Review of a nanobody against a Marinobacterium anti-anti-sigma factor

The starting design is a nanobody modelled with all three CDR loops against a largely helical face of an anti-anti-sigma factor from Marinobacterium. Every structure and binding effect described here is a computed prediction, not a measurement.

Target sequence: MGLEIKQDNTTAFVGVQDEMTIYTVALHWDQLSPLLAQVKAMELDLSAVTEIDSAGVQLLLALKQESTRLHNRFELCRPNDGVVELLQLLRLEQALPVAAGVSGQEAVCNG

Starting nanobody: QVQLVESGGGLVQPGRSLRLSCAASGYTLEYSQTAWYRQAPGKQRELVASILNEVSITYADSVKGRFTISRDNGKNTVYLQMNSLKPEDTAVYYCNVLAGLYWGQGTQVTVSS

Structure prediction before any mutation:
């Protein structure tokens, strides 16, 4: 319902279009965790996240940990201000690094 | 696969202490919010304590000052130090990660004369 998912044989491109909260974390996990086994990379676009709480951050950490276990590439893209502020508050910027949008280069998740 | 194994429960007299352990495999507890819950017979499961990092530790009012949650990242284990135990603390204690998605099997704590 709140996830836009596109994939090829290698990469899942996921856009979150709803909240990432205690009310949605189980649904998002059920949709995304099986997908990690089908691909070699997941790119998660956080630009349209409407609200995030600590449960939503735990979903991100779980997806990253599972991707690492599977030796998959996992990228967080275009986090909006609410996402960035919560990650800073929780001191998780190093655990959940965002794909860089750098001058002179396209960011990974511009797709 | 994620596995959480609680240990350290037992039968103790009021006023004594226990230390519970929650050892994880298949999931790294560093940077993860890990929580202890308890469930007494005939009651709903309730949060006891949670830890994410030094700026995010929470305790239920009924255990503040008596219980301490901590984590050893090298052992991938979260602890609950339970001091000044009361009969009201009698319950099965569970650890949990990922906002309720993964639970351990529980360890019984009984505080009785």
């Amino acid at each position: 319902m709140g996830l836009e998912i596109k994939q090829d044989n290698t990469t899942a491109f996921v856009g979150v279009q709803d909240e990432m909260t205690i009310y949605t974390v189980a649904l998002h996990w059920d949709q995304l965790s099986p997908l990690l086994a089908q691909v070699k990379a997941m790119e998660l676009d956080l630009s349209a996240v409407t609200e995030i709480d600590s449960a939503g951050v735990q979903l991100l950490l779980a997806l990253k940990q599972e991707s690492t276990r599977l030796h998959n590439r996992f990228e967080l893209c275009r986090p909006n201000d609410g996402v960035v502020e919560l990650l800073q508050l929780l001191r998780l910027e190093q655990a959940l690094p965002v794909a860089a949008g750098v001058s002179g280069q396209e960011a990974v998740c511009n797709g | 696969q994620v596995q959480l194994v609680e240990s350290g429960g037992g039968l103790v007299q009021p006023g004594r202490s226990l230390r519970l352990s929650c050892a994880a495999s298949g999931y790294t507890l560093e940077y993860s919010q890990t929580a202890w819950y308890r469930q007494a017979p005939g009651k709903q499961r309730e949060l006891v304590a949670s830890i994410l990092n030094e700026v995010s530790i929470t305790y239920a009012d009924s255990v503040k000052g008596r219980f301490t949650i901590s984590r050893d990242n090298g052992k991938n284990t979260v602890y609950l130090q339970m001091n000044s135990l009361k009969p009201e603390d009698t319950a099965v204690y569970y650890c949990n990660v990922l906002a309720g998605l993964y639970w351990g099997q529980g360890t019984q704590v009984t505080v009785s004369s």

Residues are numbered sequentially along each chain, not by an antibody scheme. In CDR1, Y27 lies against target A62 and Q65, T28 hydrogen bonds to Q65 through backbone, and Y31 rests on A95. The binder's S32 and Q33 both hydrogen bond to target Q58, the latter through backbone. CDR2 meets the target around L90 and R91: L52 and N53 engage L90, V55 leans on R91, and E54 forms a salt bridge with that arginine. In CDR3, L98 contacts target W29, Q58 and A62, A99 sits on A55, and L101 covers A26 and W29.

Step 1. Y to E at position 27, in CDR1, ranks worse. The tyrosine lies on target A62 and Q65, whereas the glutamate variant has no reliable pose. A charged carboxylate is probably a poor replacement for a ring beside an alanine methyl group.

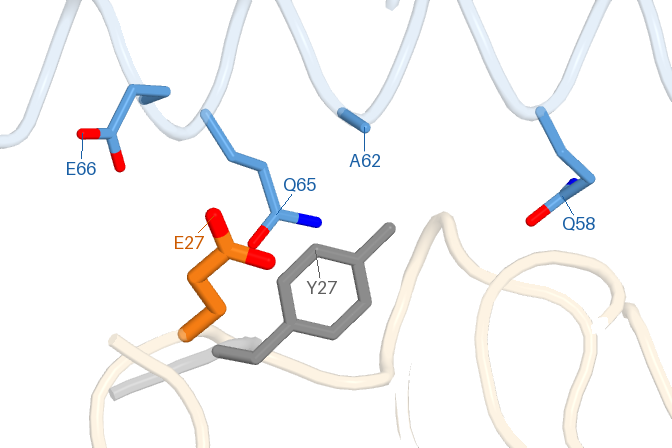
Y to E at position 27, laid onto the earlier pose near Q58, A62, Q65 and E66, with the old side chain gray, the new one orange and target residues blue. The close-ups each come from a single predicted structure, whose polar contacts are dashed; only those that persist from model to model count as bonds in the text.

Step 2. Three substitutions come together: E to Q at position 30, Y to F at 31 and A to V at 99. Predicted binding is reduced, and the complex cannot be placed with confidence. Beforehand, binder E30 has no stable contact, Y31 touches target A95, and A99 touches target A55. The lost hydroxyl or the bulkier valine could be responsible, but the effects cannot be separated.

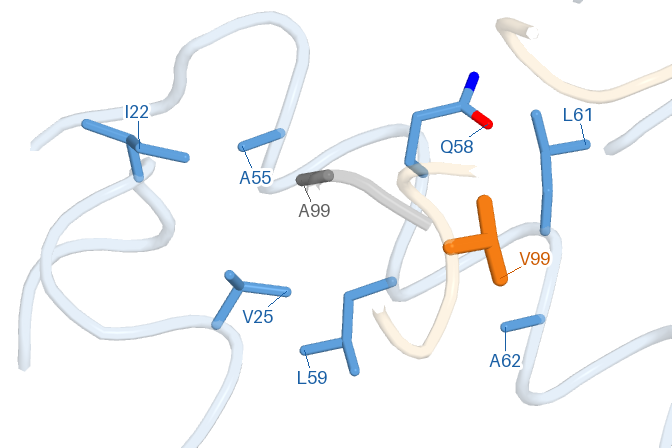
A to V at position 99, laid onto the earlier pose among target residues including I22, V25, A55 and Q58.

Step 3. With Y to F at position 27, predicted affinity is lower. Phenylalanine keeps the ring that meets target A62 and Q65, yet the pose becomes uncertain. This points to a role for the hydroxyl, although the contacts show no hydrogen bond for it.

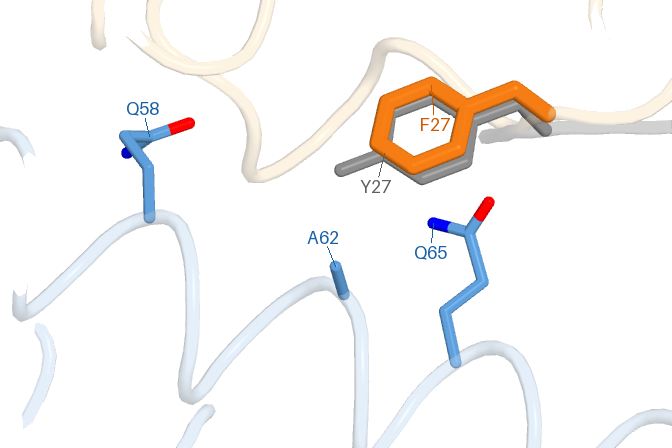
Y to F at position 27, with target Q58, A62 and Q65.

Step 4. Q to L at position 33, in CDR1, also ranks worse. Glutamine packs against target Q58 and shares a backbone hydrogen bond with it, while leucine gives no dependable pose. Leucine leaves the main-chain groups intact, so its branched, nonpolar side chain is the likely difficulty.

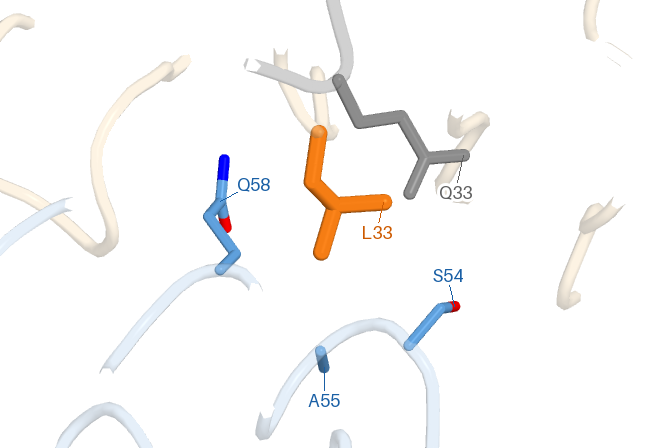
Q to L at position 33, with target S54, A55 and Q58.

Step 5. Q to E at position 33 improves predicted binding and becomes the best design so far. Glutamate has nearly the shape of glutamine and keeps both the packing and the backbone bond at target Q58. Elsewhere, binder L52 gains target L92 and binder L101 gains V25, while the salt bridge from binder E54 to R91 disappears. The site appears to suit a polar side chain, though its unchanged contacts do not explain the gain.

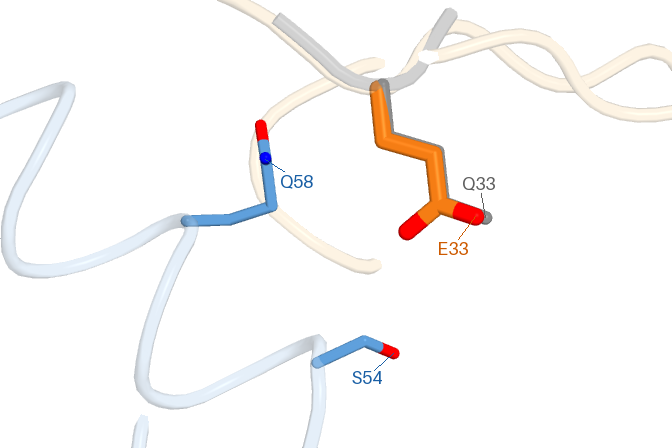
Q to E at position 33, with target S54 and Q58.

Step 6. S to H at position 56, in CDR2, is paired with L to F at 98, in CDR3, and the design ranks better. Serine only grazes target L90, whereas histidine packs against L89 and L90 and hydrogen bonds to the L89 backbone. Phenylalanine keeps the leucine's contacts with W29, Q58 and A62 and extends to V25 and L59. Binder Y31 also reaches L92, while Y27 loses A62 and L101 loses V25. Both larger side chains plausibly cover more nonpolar surface, and both are carried forward.

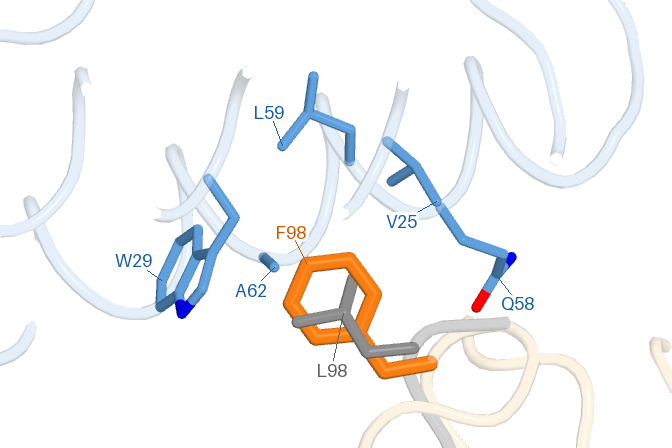
L to F at position 98, with target V25, W29, Q58, L59 and A62.

Step 7. V to Q at position 55, L to V at 101 and Y to L at 102 together make predicted affinity far lower. Glutamine turns a slight contact with target R91 into a hydrogen bond. However, V101 keeps only A26 and lets go of W29, and L102 loses the tyrosine's light touch on that tryptophan. Binder Y27 regains A62, and L52 loses L92. Uncovering W29 is a plausible cause, though no substitution is isolated.

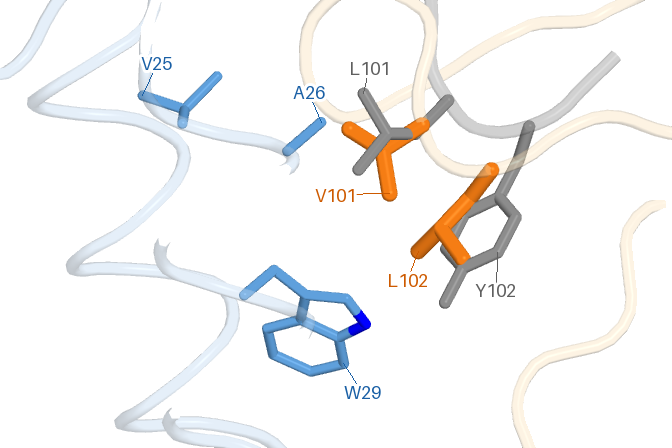
L to V at position 101 and Y to L at 102, with target V25, A26 and W29.

Step 8. F back to L at position 98 ranks worse. The smaller side chain retains target W29, Q58 and A62 but gives up V25 and L59. The return of binder Y27 to A62 and L101 to V25 evidently does not compensate. With these neighbours, the ring seems to fill the site better, and F98 stays.

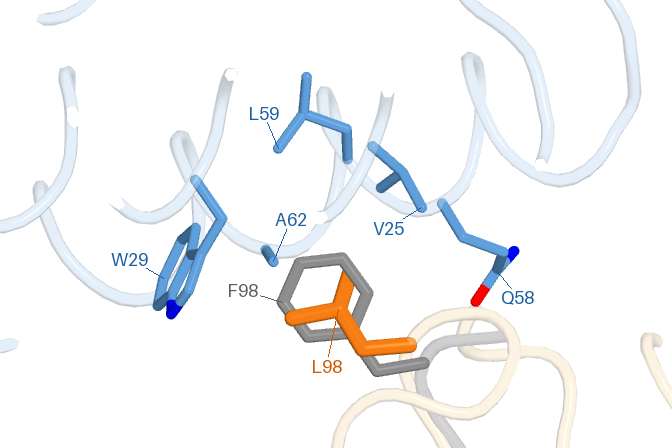
F to L at position 98, with target V25, W29, Q58, L59 and A62.

Step 9. Predicted binding is greatly reduced by A to F at position 99. Alanine sits directly against target A55, and with phenylalanine no trustworthy pose emerges. There is probably room for little more than a methyl group, which would also fit the result with valine in step 2.

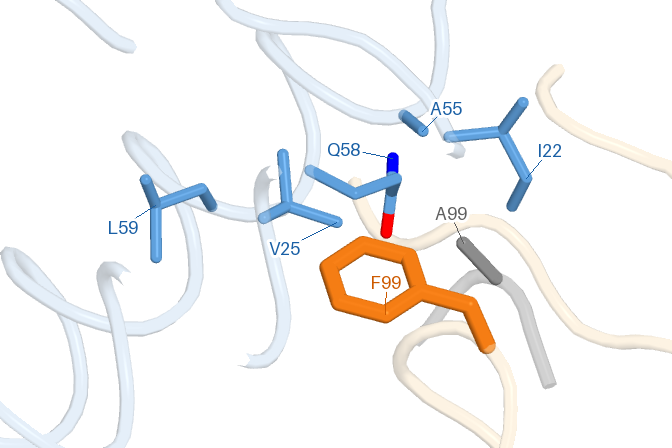
A to F at position 99, with target I22, V25, A55, Q58 and L59.

Step 10. T to P at position 28, in CDR1, ranks far worse. Threonine makes a backbone hydrogen bond with target Q65, and the proline variant has no settled pose. Proline lacks an amide hydrogen and restricts the main chain, so it may break that bond or distort the loop.

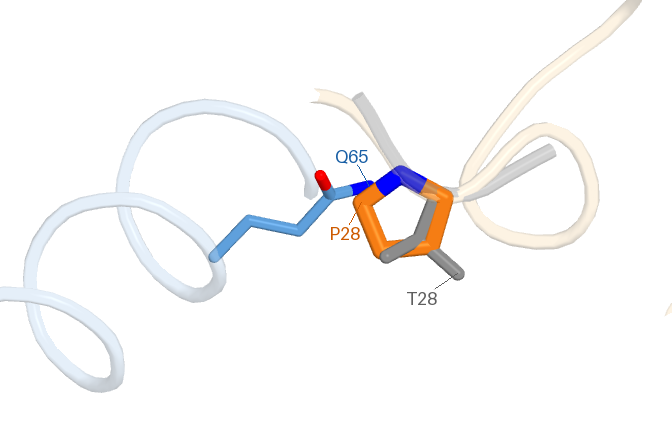
T to P at position 28, laid onto the earlier pose beside target Q65.

Step 11. S to A at position 32, in CDR1, gives higher predicted affinity and is kept. By now the serine has lost its initial hydrogen bond and only brushes target Q58 and Q65. Alanine brushes Q58 and L61. Removing a hydroxyl with no partner on the target may help, but such faint contacts cannot establish the reason.

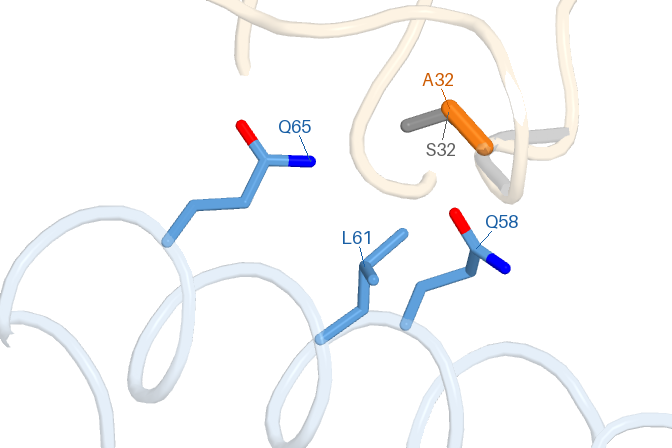
S to A at position 32, with target Q58, L61 and Q65.

Step 12. V to L at position 55, in CDR2, leaves predicted binding essentially unchanged. Both side chains rest on target R91, and the extra carbon finds no new partner. Valine stays.

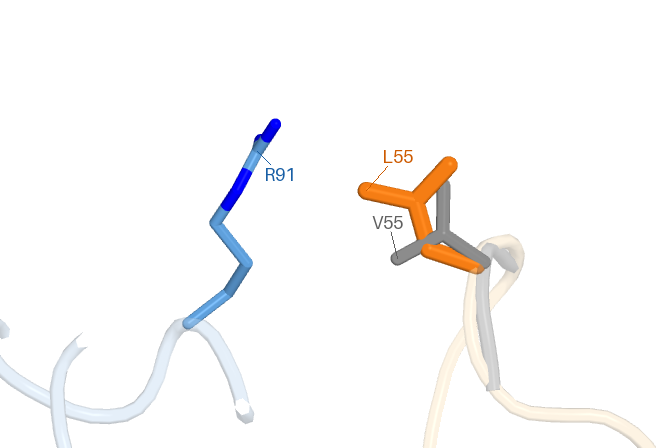
V to L at position 55, with target R91.

Step 13. V to Q at position 55 ranks about the same too, so valine again remains. Glutamine packs against target R91, here without a hydrogen bond. The position seems to accept polar and nonpolar side chains, which suggests that the loss in step 7 comes from the CDR3 substitutions.

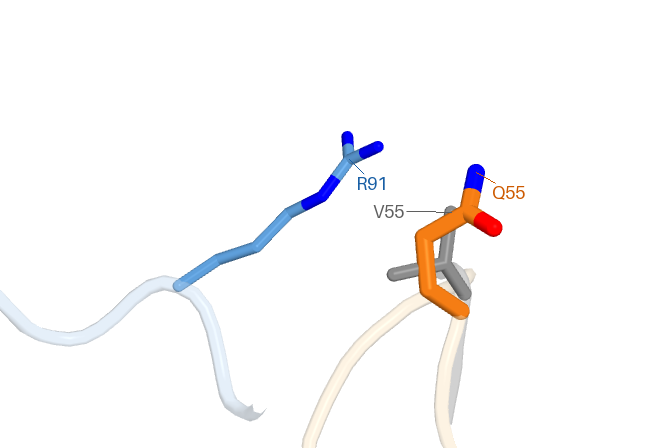
V to Q at position 55, with target R91.

Step 14. For L to W at position 101, predicted affinity is much lower. Leucine fits against target A26 and W29, while tryptophan leaves the pose unresolved. Its wide, fused rings may be too bulky or wrongly shaped for this spot.

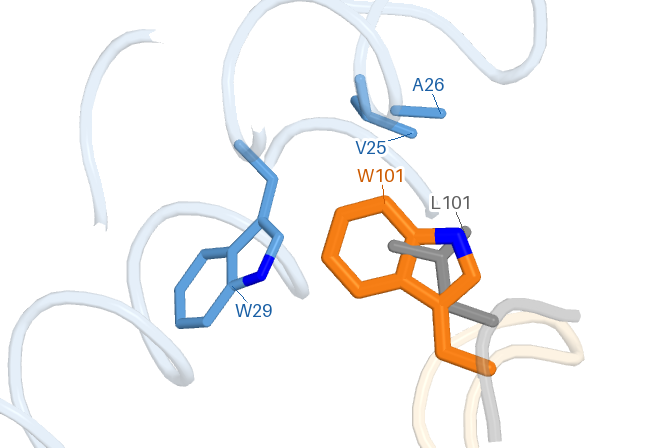
L to W at position 101, with target V25, A26 and W29.

Step 15. F to L at position 98, L to Y at 101 and Y to F at 102 together improve predicted binding, and all are carried forward. Y101 keeps target A26 and W29 and adds packing and a hydrogen bond with D30. F102 now lies against W29, which the tyrosine barely reached. L98 gives up L59 but, unlike in step 8, holds on to V25. Since that reversal ranks worse alone, the gain probably comes from positions 101 and 102, or from how the three fit together.

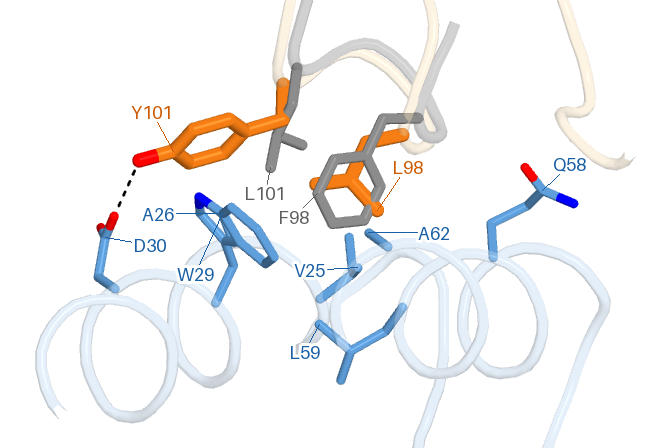
F to L at position 98 and L to Y at 101, with target residues including V25, A26, W29 and D30.

Step 16. Y to F at position 27, now made in the best design so far, ranks far worse. The tyrosine again lies on target A62 and Q65, and removing its hydroxyl again leaves no reliable pose. The preference for tyrosine thus holds in both backgrounds, though the contacts still do not explain it.

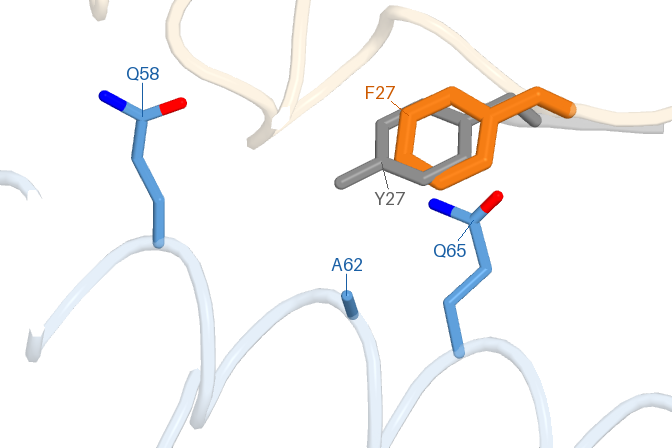
Y to F at position 27 in the later design, with target Q58, A62 and Q65.

The best design overall comes from step 15. It ranks far better than the start and has a confidently predicted interface. It carries S to A at position 32, Q to E at 33, S to H at 56, L to Y at 101 and Y to F at 102. In this model, binder E33 also hydrogen bonds to target S54, and Y31 makes a backbone bond with Q58 while packing against L61, L92 and A95.

Final nanobody: QVQLVESGGGLVQPGRSLRLSCAASGYTLEYAETAWYRQAPGKQRELVASILNEVHITYADSVKGRFTISRDNGKNTVYLQMNSLKPEDTAVYYCNVLAGYFWGQGTQVTVSS

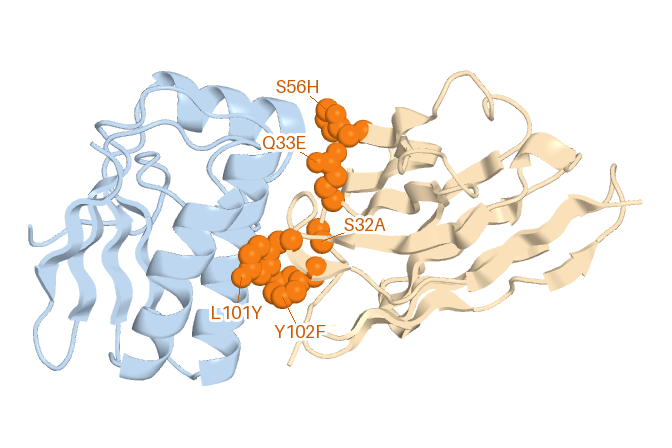
The whole final complex, with the target pale blue, the binder pale orange and side chains that differ from the start as orange spheres.

Against this target, the predictions favor a CDR3 that covers W29 and its neighbours. That means a hydrophobic residue at binder position 98, with leucine or phenylalanine depending on context, and a small alanine at 99. Tyrosine at 101, reaching target D30, and phenylalanine at 102 are favored as a combination. In CDR1, they favor tyrosine at 27, an undisturbed backbone at 28 for target Q65, alanine at 32 and glutamate at 33 beside S54 and Q58. In CDR2, L52, N53 and H56 hold the target's L89, L90 and L92 region through packing and bonds to its backbone, although the histidine's benefit is never isolated. Position 55 is tolerant, and the salt bridge to target R91 appears dispensable. The predictions argue against glutamate or phenylalanine at 27, proline at 28, leucine at 33, bulk at 99, tryptophan at 101, and shortening 101 and 102 together.